The target is beta-phosphoglucomutase from Lentilactobacillus, possibly a single domain of it: MTKFDDIKGFVFDLDGVITDTSVFHSQAWHQVADKVGAPWSQELEDGLKGISRMDSLEMILKAGNLSDKYTDEEKLTLQLKEYQLSQVS

The starting binder is a nanobody, with residues numbered sequentially along each chain: QVQLVESGGGLVQAEGSLRLSCLVSGDDFSLFPKGWYRQAPGKQREFVARIRPNGDTDYADSVRGRFTISKDNSKKTLYLQMGSLQPEDTAVYYCRLEAFIDYWGQGTQVTVSS

Folding the sequences together gives this model.
């Protein structure tokens, strides 16, 4: 269990069937929110469950009054950064 | 690989002006806070200025009103316009990109002669 860099996180799970990846995504979105300067709250975190990555980012940016501070291309890059963060956890 | 390359340092007379540049490789430039730090001989590295993606800026008290931080996202370049330079501004100036890990340049020397 010490070798991680070649293994996807959920390969690590004993049952392998259902992994609560929402924790990894919530943690990743929290890091994104902190870096862009958006406030984080339990209400925001709860609202991110079960929605697309694009909608999640928009909720975070709106919480920080940042929706107009990024181009569409930059928003896509931030979504990729969230994905990458959630894969490493 | 993110690399930060500072340029524009040199020798300048007191009360003079100098503009530092920091070119950042990769696609992360526009996404994160970025700024300038400096280290004078025998001193600890200190914060100089920061610009955030939303355009908000922050300055150390010692440089407020004399230095201006700015950025050009299309050129992936961070700038520090330094005016009214004094001998105590002499230092190595470092560029920093504050991503999920910190990236630092190798520094550029600024020397202000009286």
């Amino acid at each position: 269990m010490t070798k991680f860099d070649d293994i996807k996180g959920f390969v690590f799970d004993l049952d392998g069937v259902i992994t609560d990846t929402s924790v990894f995504h919530s943690q990743a979105w929290h890091q994104v929110a902190d870096k862009v300067g958006a406030p984080w709250s339990q209400e925001l975190e709860d609202g991110l469950k079960g929605i697309s990555r694009m909608d999640s980012l928009e909720m975070i940016l709106k919480a920080g009054n940042l929706s107009d501070k990024y181009t569409d291309e930059e928003k896509l890059t931030l979504q990729l950064k969230e994905y990458q963060l959630s894969q490493v956890s | 690989q993110v690399q930060l390359v500072e340029s524009g340092g040199g020798l300048v007379q007191a009360e003079g002006s100098l503009r530092l540049s920091c070119l950042v490789s990769g696609d992360d430039f526009s996404l994160f806070p970025k700024g300038w730090y400096r280290q004078a001989p025998g001193k600890q590295r200190e914060f100089v200025a920061r610009i955030r993606p939303n355009g908000d800026t922050d300055y150390a008290d010692s440089v407020r009103g004399r230095f201006t931080i700015s950025k050009d996202n299309s050129k992936k370049t961070l700038y520090l316009q330094m005016g009214s330079l004094q001998p105590e501004d002499t230092a190595v100036y470092y560029c920093r990109l504050e991503a999920f890990i910190d990236y630092w340049g190798q520094g550029t020397q600024v020397t202000v002669s009286s």

However plausible, all the structures and binding effects here are computed, not measured.

Would the p.Phe100Val variant be a stronger or a weaker candidate for binding the target?

Result: Weaker, by prediction. In the starting design, the first reference, CDR3's Phe100 rests against the target's helical Gln31, Val32, Lys35 and Leu85. Valine yields no reliable bound arrangement, probably because it is too small to cover this patch.

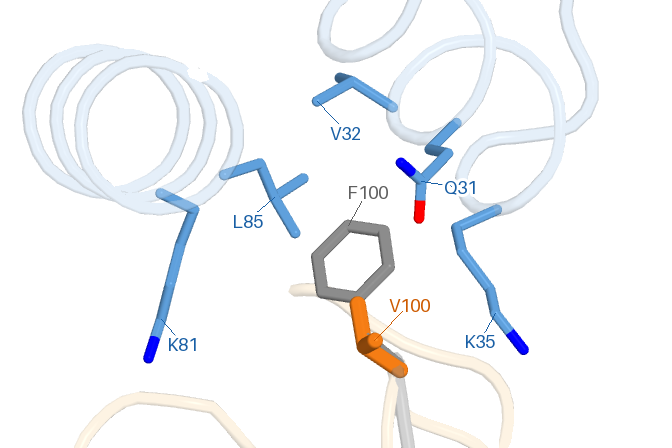
The p.Phe100Val variant laid onto the reference pose near target Gln31, Val32, Lys35, Lys81 and Leu85, with the old side chain gray, the new one orange and target residues blue. These views use one predicted model apiece and draw its polar contacts as dashes; the discussion ignores those that don't recur across predictions.

What happens to predicted binding in the p.Pro33Asn variant?

Result: It goes up, and this design becomes the reference. Both residues at this CDR1 position only graze target Lys35. Elsewhere, binder Leu31 gains a backbone hydrogen bond to target Tyr70, while binder Glu98 loses one to Lys35. Removing the rigid proline may let the loop settle differently.

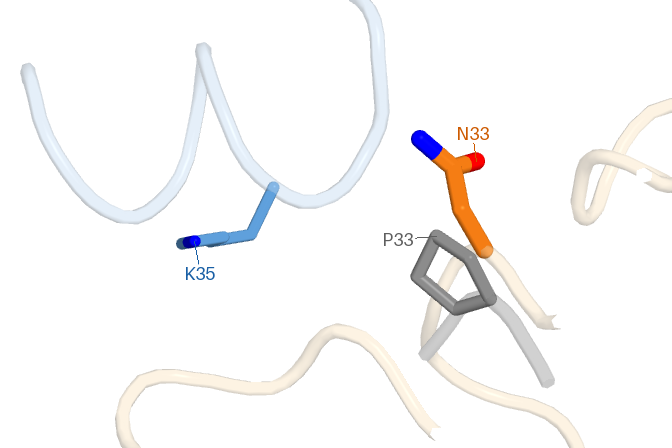
The p.Pro33Asn substitution with target Lys35.

Does p.Asn54Thr leave predicted binding unchanged?

Result: Yes, about unchanged, so the reference stays. Asn54 in CDR2 lies against the target's loop residues Leu66 and Lys69. Threonine retains only Leu66, suggesting that the Lys69 contact matters little.

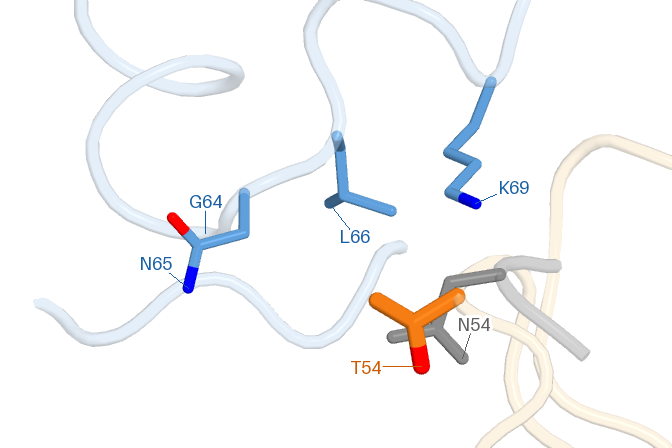
The p.Asn54Thr substitution with target Gly64, Asn65, Leu66 and Lys69.

What does p.Leu31Ile do to the modelled strength of the complex?

Result: Weakens it greatly. Leu31 in CDR1 nestles against target Tyr70, Glu74 and Leu78, besides its backbone bond to Tyr70. Isoleucine leaves the binder's placement uncertain. It is just as hydrophobic, so its branching next to the backbone may be what fits poorly.

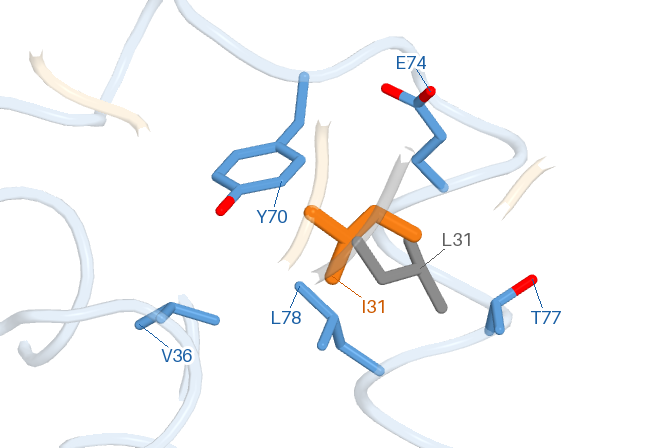
The p.Leu31Ile substitution with target Val36, Tyr70, Glu74, Thr77 and Leu78.

Would p.Glu98Ser make a stronger or a weaker candidate?

Result: Much weaker, the prediction suggests. Glu98 in CDR3 only brushes target Lys35, yet with serine no dependable complex emerges. So faint a contact does not explain so large a loss.

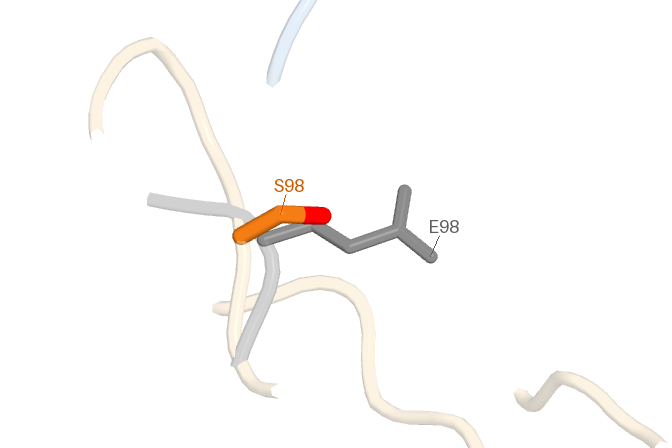
The p.Glu98Ser variant laid onto the reference pose, with no target residue close enough to draw.

What happens to computed binding with p.Glu98Asp?

Result: It goes up, giving a new reference. Where the binder's glutamate scarcely reached target Lys35, aspartate forms a salt bridge with it. The shorter side chain seems to position the same charge better in this design.

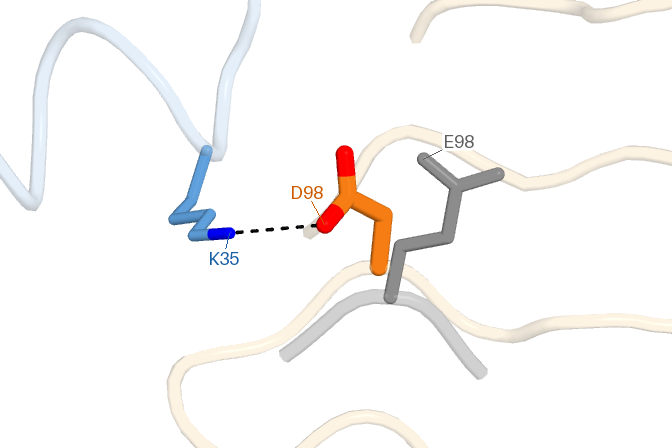
The p.Glu98Asp substitution with target Lys35.

Is binding expected to stay unchanged with p.Arg52Lys?

Result: No, it is predicted to rise sharply, and lysine is carried forward. Both side chains at this CDR2 position sit against Gly37 in a target loop, so the contacts do not account for the gain.

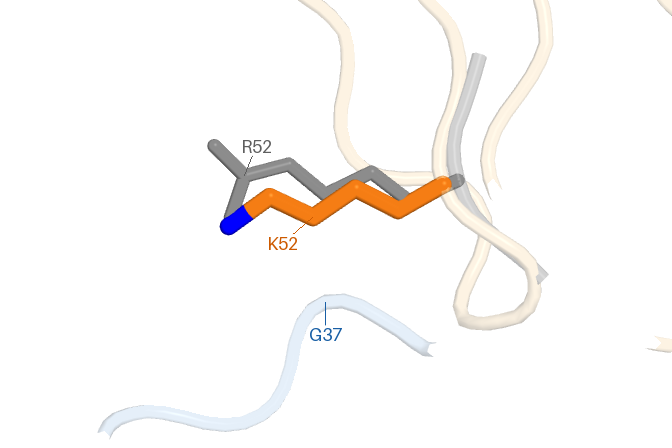
The p.Arg52Lys substitution with target Gly37.

What does p.Phe100His do to the predicted strength of the complex?

Result: Weakens it greatly. Binder Phe100 now covers target Lys81 as well as Gln31, Val32, Lys35 and Leu85. Histidine offers a smaller, more polar ring and gives no trustworthy placement. Together with valine, this suggests the patch needs both bulk and a nonpolar surface.

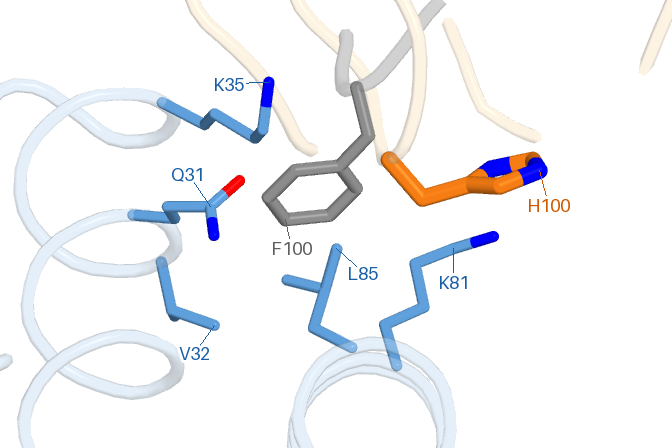
The p.Phe100His substitution with target Gln31, Val32, Lys35, Lys81 and Leu85.

Would the p.Asn54Phe variant be a stronger or a weaker candidate?

Result: Far weaker, as modelled. In this reference, binder Asn54 hydrogen-bonds to the backbone of target Gly64 and touches Leu66. Phenylalanine cannot make that side-chain bond, and the binding arrangement becomes uncertain. Since threonine was tolerated earlier, the site appears to suit small polar residues.

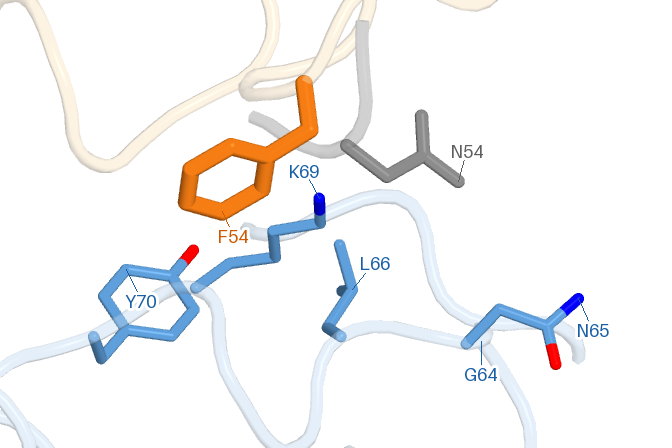
The p.Asn54Phe substitution with target Gly64, Asn65, Leu66, Lys69 and Tyr70.

What happens to predicted binding in the p.Asp28Glu/p.Ser30Arg variant?

Result: It goes up, and both CDR1 substitutions enter the reference. Glu28 preserves aspartate's salt bridge with target Lys81. Ser30 hydrogen-bonded to target Glu74, whereas Arg30 lies along it, forms a salt bridge with it and hydrogen-bonds to the target's Lys69 backbone. Binder Leu31 and Phe32 lose touch with target Leu78 and Lys81, respectively. Arginine's added bonds may help, but neither substitution is tested alone.

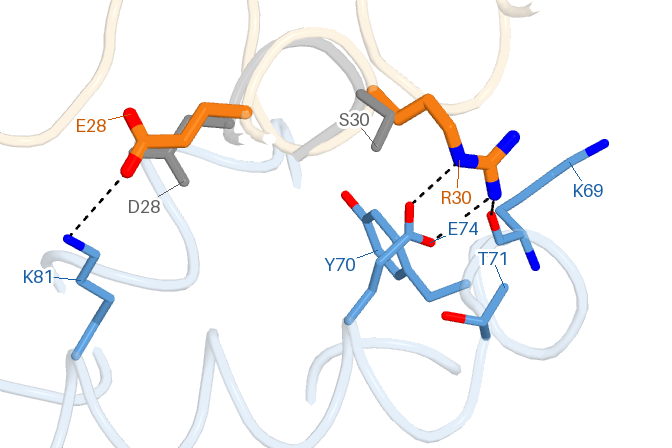
The p.Asp28Glu/p.Ser30Arg substitutions with target Lys69, Tyr70, Thr71, Glu74 and Lys81.

Does p.Arg30Phe leave modelled binding unchanged?

Result: No, it drops steeply. The binder gives up its salt bridge to target Glu74 and its hydrogen bond to the Lys69 backbone, and the ring only skims Tyr70 and Glu74. Bulk apparently cannot replace charge and hydrogen bonding here.

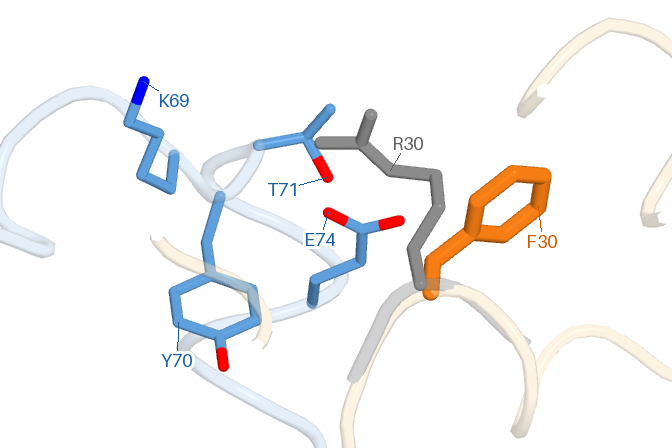
The p.Arg30Phe substitution with target Lys69, Tyr70, Thr71 and Glu74.

What does p.Ile101Pro do to the computed strength of the complex?

Result: Strengthens it, and proline joins the reference. Neither residue at this CDR3 position makes a lasting target contact. However, binder Leu31 gains contact with target Thr77, binder Phe32 meets target Val36, and binder Asn33 hydrogen-bonds to the target's Lys35 backbone, while binder Asp98 loses its salt bridge. Proline may act indirectly by shaping the loop.

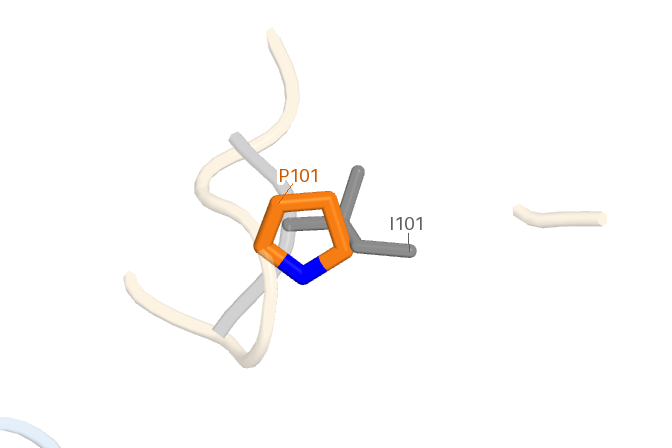
The p.Ile101Pro substitution, with no target residue close enough to draw.

Would p.Lys52Arg make a stronger or a weaker candidate?

Result: Neither; it is predicted to be about equivalent, and lysine stays. The binder's lysine rests on target Gly37, which arginine only grazes. This reversal does not undo the earlier large gain, so lysine's advantage may depend on the surrounding sequence.

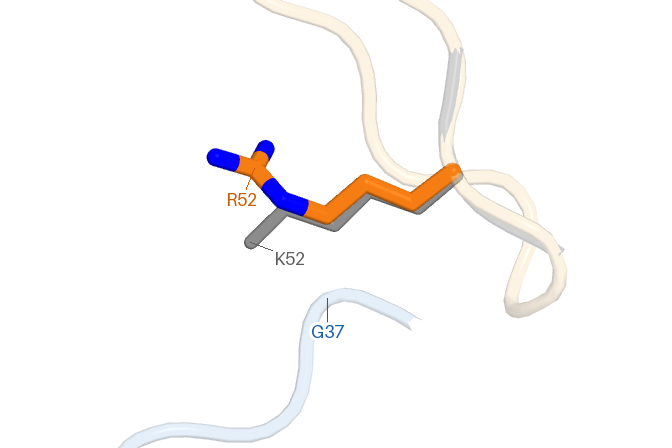
The p.Lys52Arg substitution with target Gly37.

What happens to expected binding in the p.Asp98Asn variant?

Result: It likely stays put, and the reference keeps aspartate. Both residues only brush target Lys35. Binder Phe32 regains contact with target Lys81, while binder Asn33 loses a hydrogen bond to the Lys35 backbone. With the salt bridge already gone, the charge at position 98 seems dispensable.

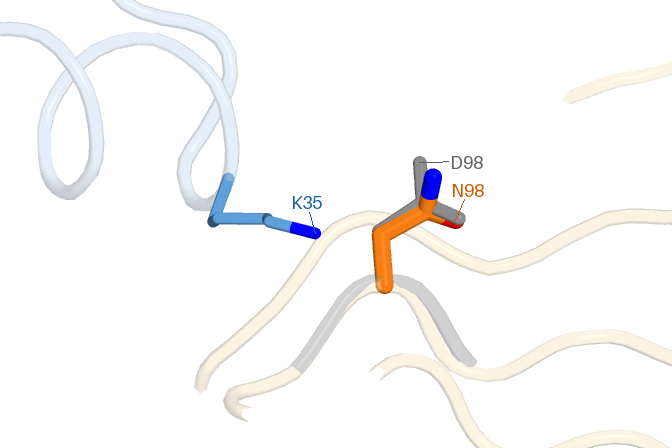
The p.Asp98Asn substitution with target Lys35.

Does p.Leu31Ser leave predicted binding unchanged?

Result: No, it goes down. Serine keeps the backbone bond to target Tyr70 but loses leucine's side-chain contact with Tyr70, Glu74 and Thr77. Binder Asn33 also loses a hydrogen bond to the target's Lys35 backbone. Serine seems to underfill a site where isoleucine had the wrong shape.

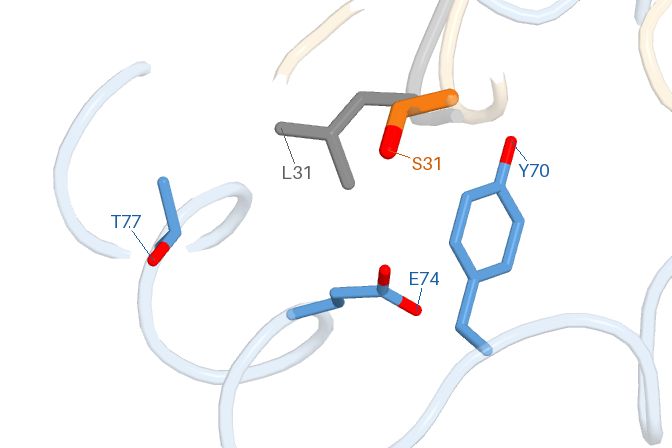
The p.Leu31Ser substitution with target Tyr70, Glu74 and Thr77.

What does p.Phe32Arg do to the modelled strength of the complex?

Result: Weakens it greatly. Phe32 in CDR1 sits against target Lys35, Val36 and Leu78, and arginine yields no convincing bound arrangement. A positive charge is probably ill suited to a hydrophobic patch bordered by lysines.

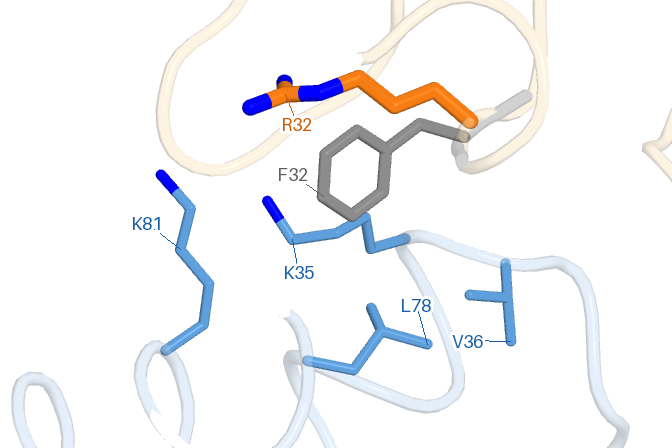
The p.Phe32Arg substitution with target Lys35, Val36, Leu78 and Lys81.

The best design overall carries p.Asp28Glu/p.Ser30Arg/p.Pro33Asn/p.Arg52Lys/p.Glu98Asp/p.Ile101Pro. It is predicted to bind far better than the starting design, with a confidently modelled interface.

Its sequence is: QVQLVESGGGLVQAEGSLRLSCLVSGDEFRLFNKGWYRQAPGKQREFVARIKPNGDTDYADSVRGRFTISKDNSKKTLYLQMGSLQPEDTAVYYCRLDAFPDYWGQGTQVTVSS

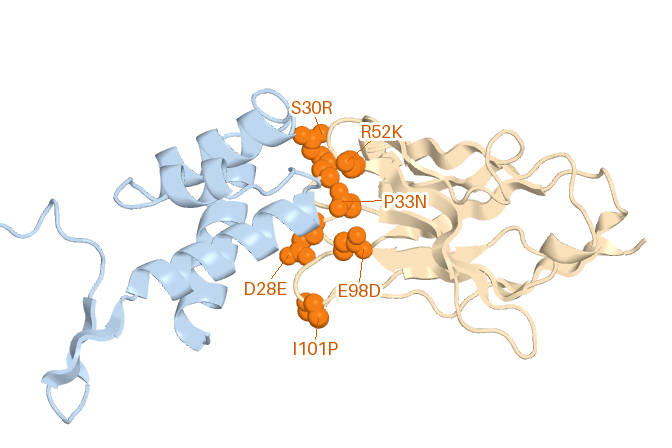
The whole final complex, with the target pale blue, the binder pale orange and side chains that differ from the start as orange spheres.

For this target, the predictions favor a hydrophobic center on the binder: Leu31 against target Tyr70, Glu74 and Thr77, Phe32 against target Lys35, Val36 and Leu78, and Phe100 across target Gln31, Val32, Lys35, Lys81 and Leu85. Around it, they favor complementary charges, with an acidic residue at binder position 28 facing target Lys81 and arginine at 30 facing target Glu74.

They also favor asparagine at binder position 33, which in the final model hydrogen-bonds to the target backbone at Asp34, Lys35 and Gly37, a small polar residue at 54 and proline at 101. In the final setting, lysine or arginine serves at 52, and aspartate or asparagine at 98. Target Lys35 is a hub, also making a backbone hydrogen bond with binder Ala99 and a salt bridge with binder Asp102, although the like charge of binder Arg96 lies close by. None of these last three positions is varied.

The predictions disfavor valine or histidine at binder position 100, isoleucine or serine at 31, arginine at 32, serine at 98, and phenylalanine at the polar positions 30 and 54.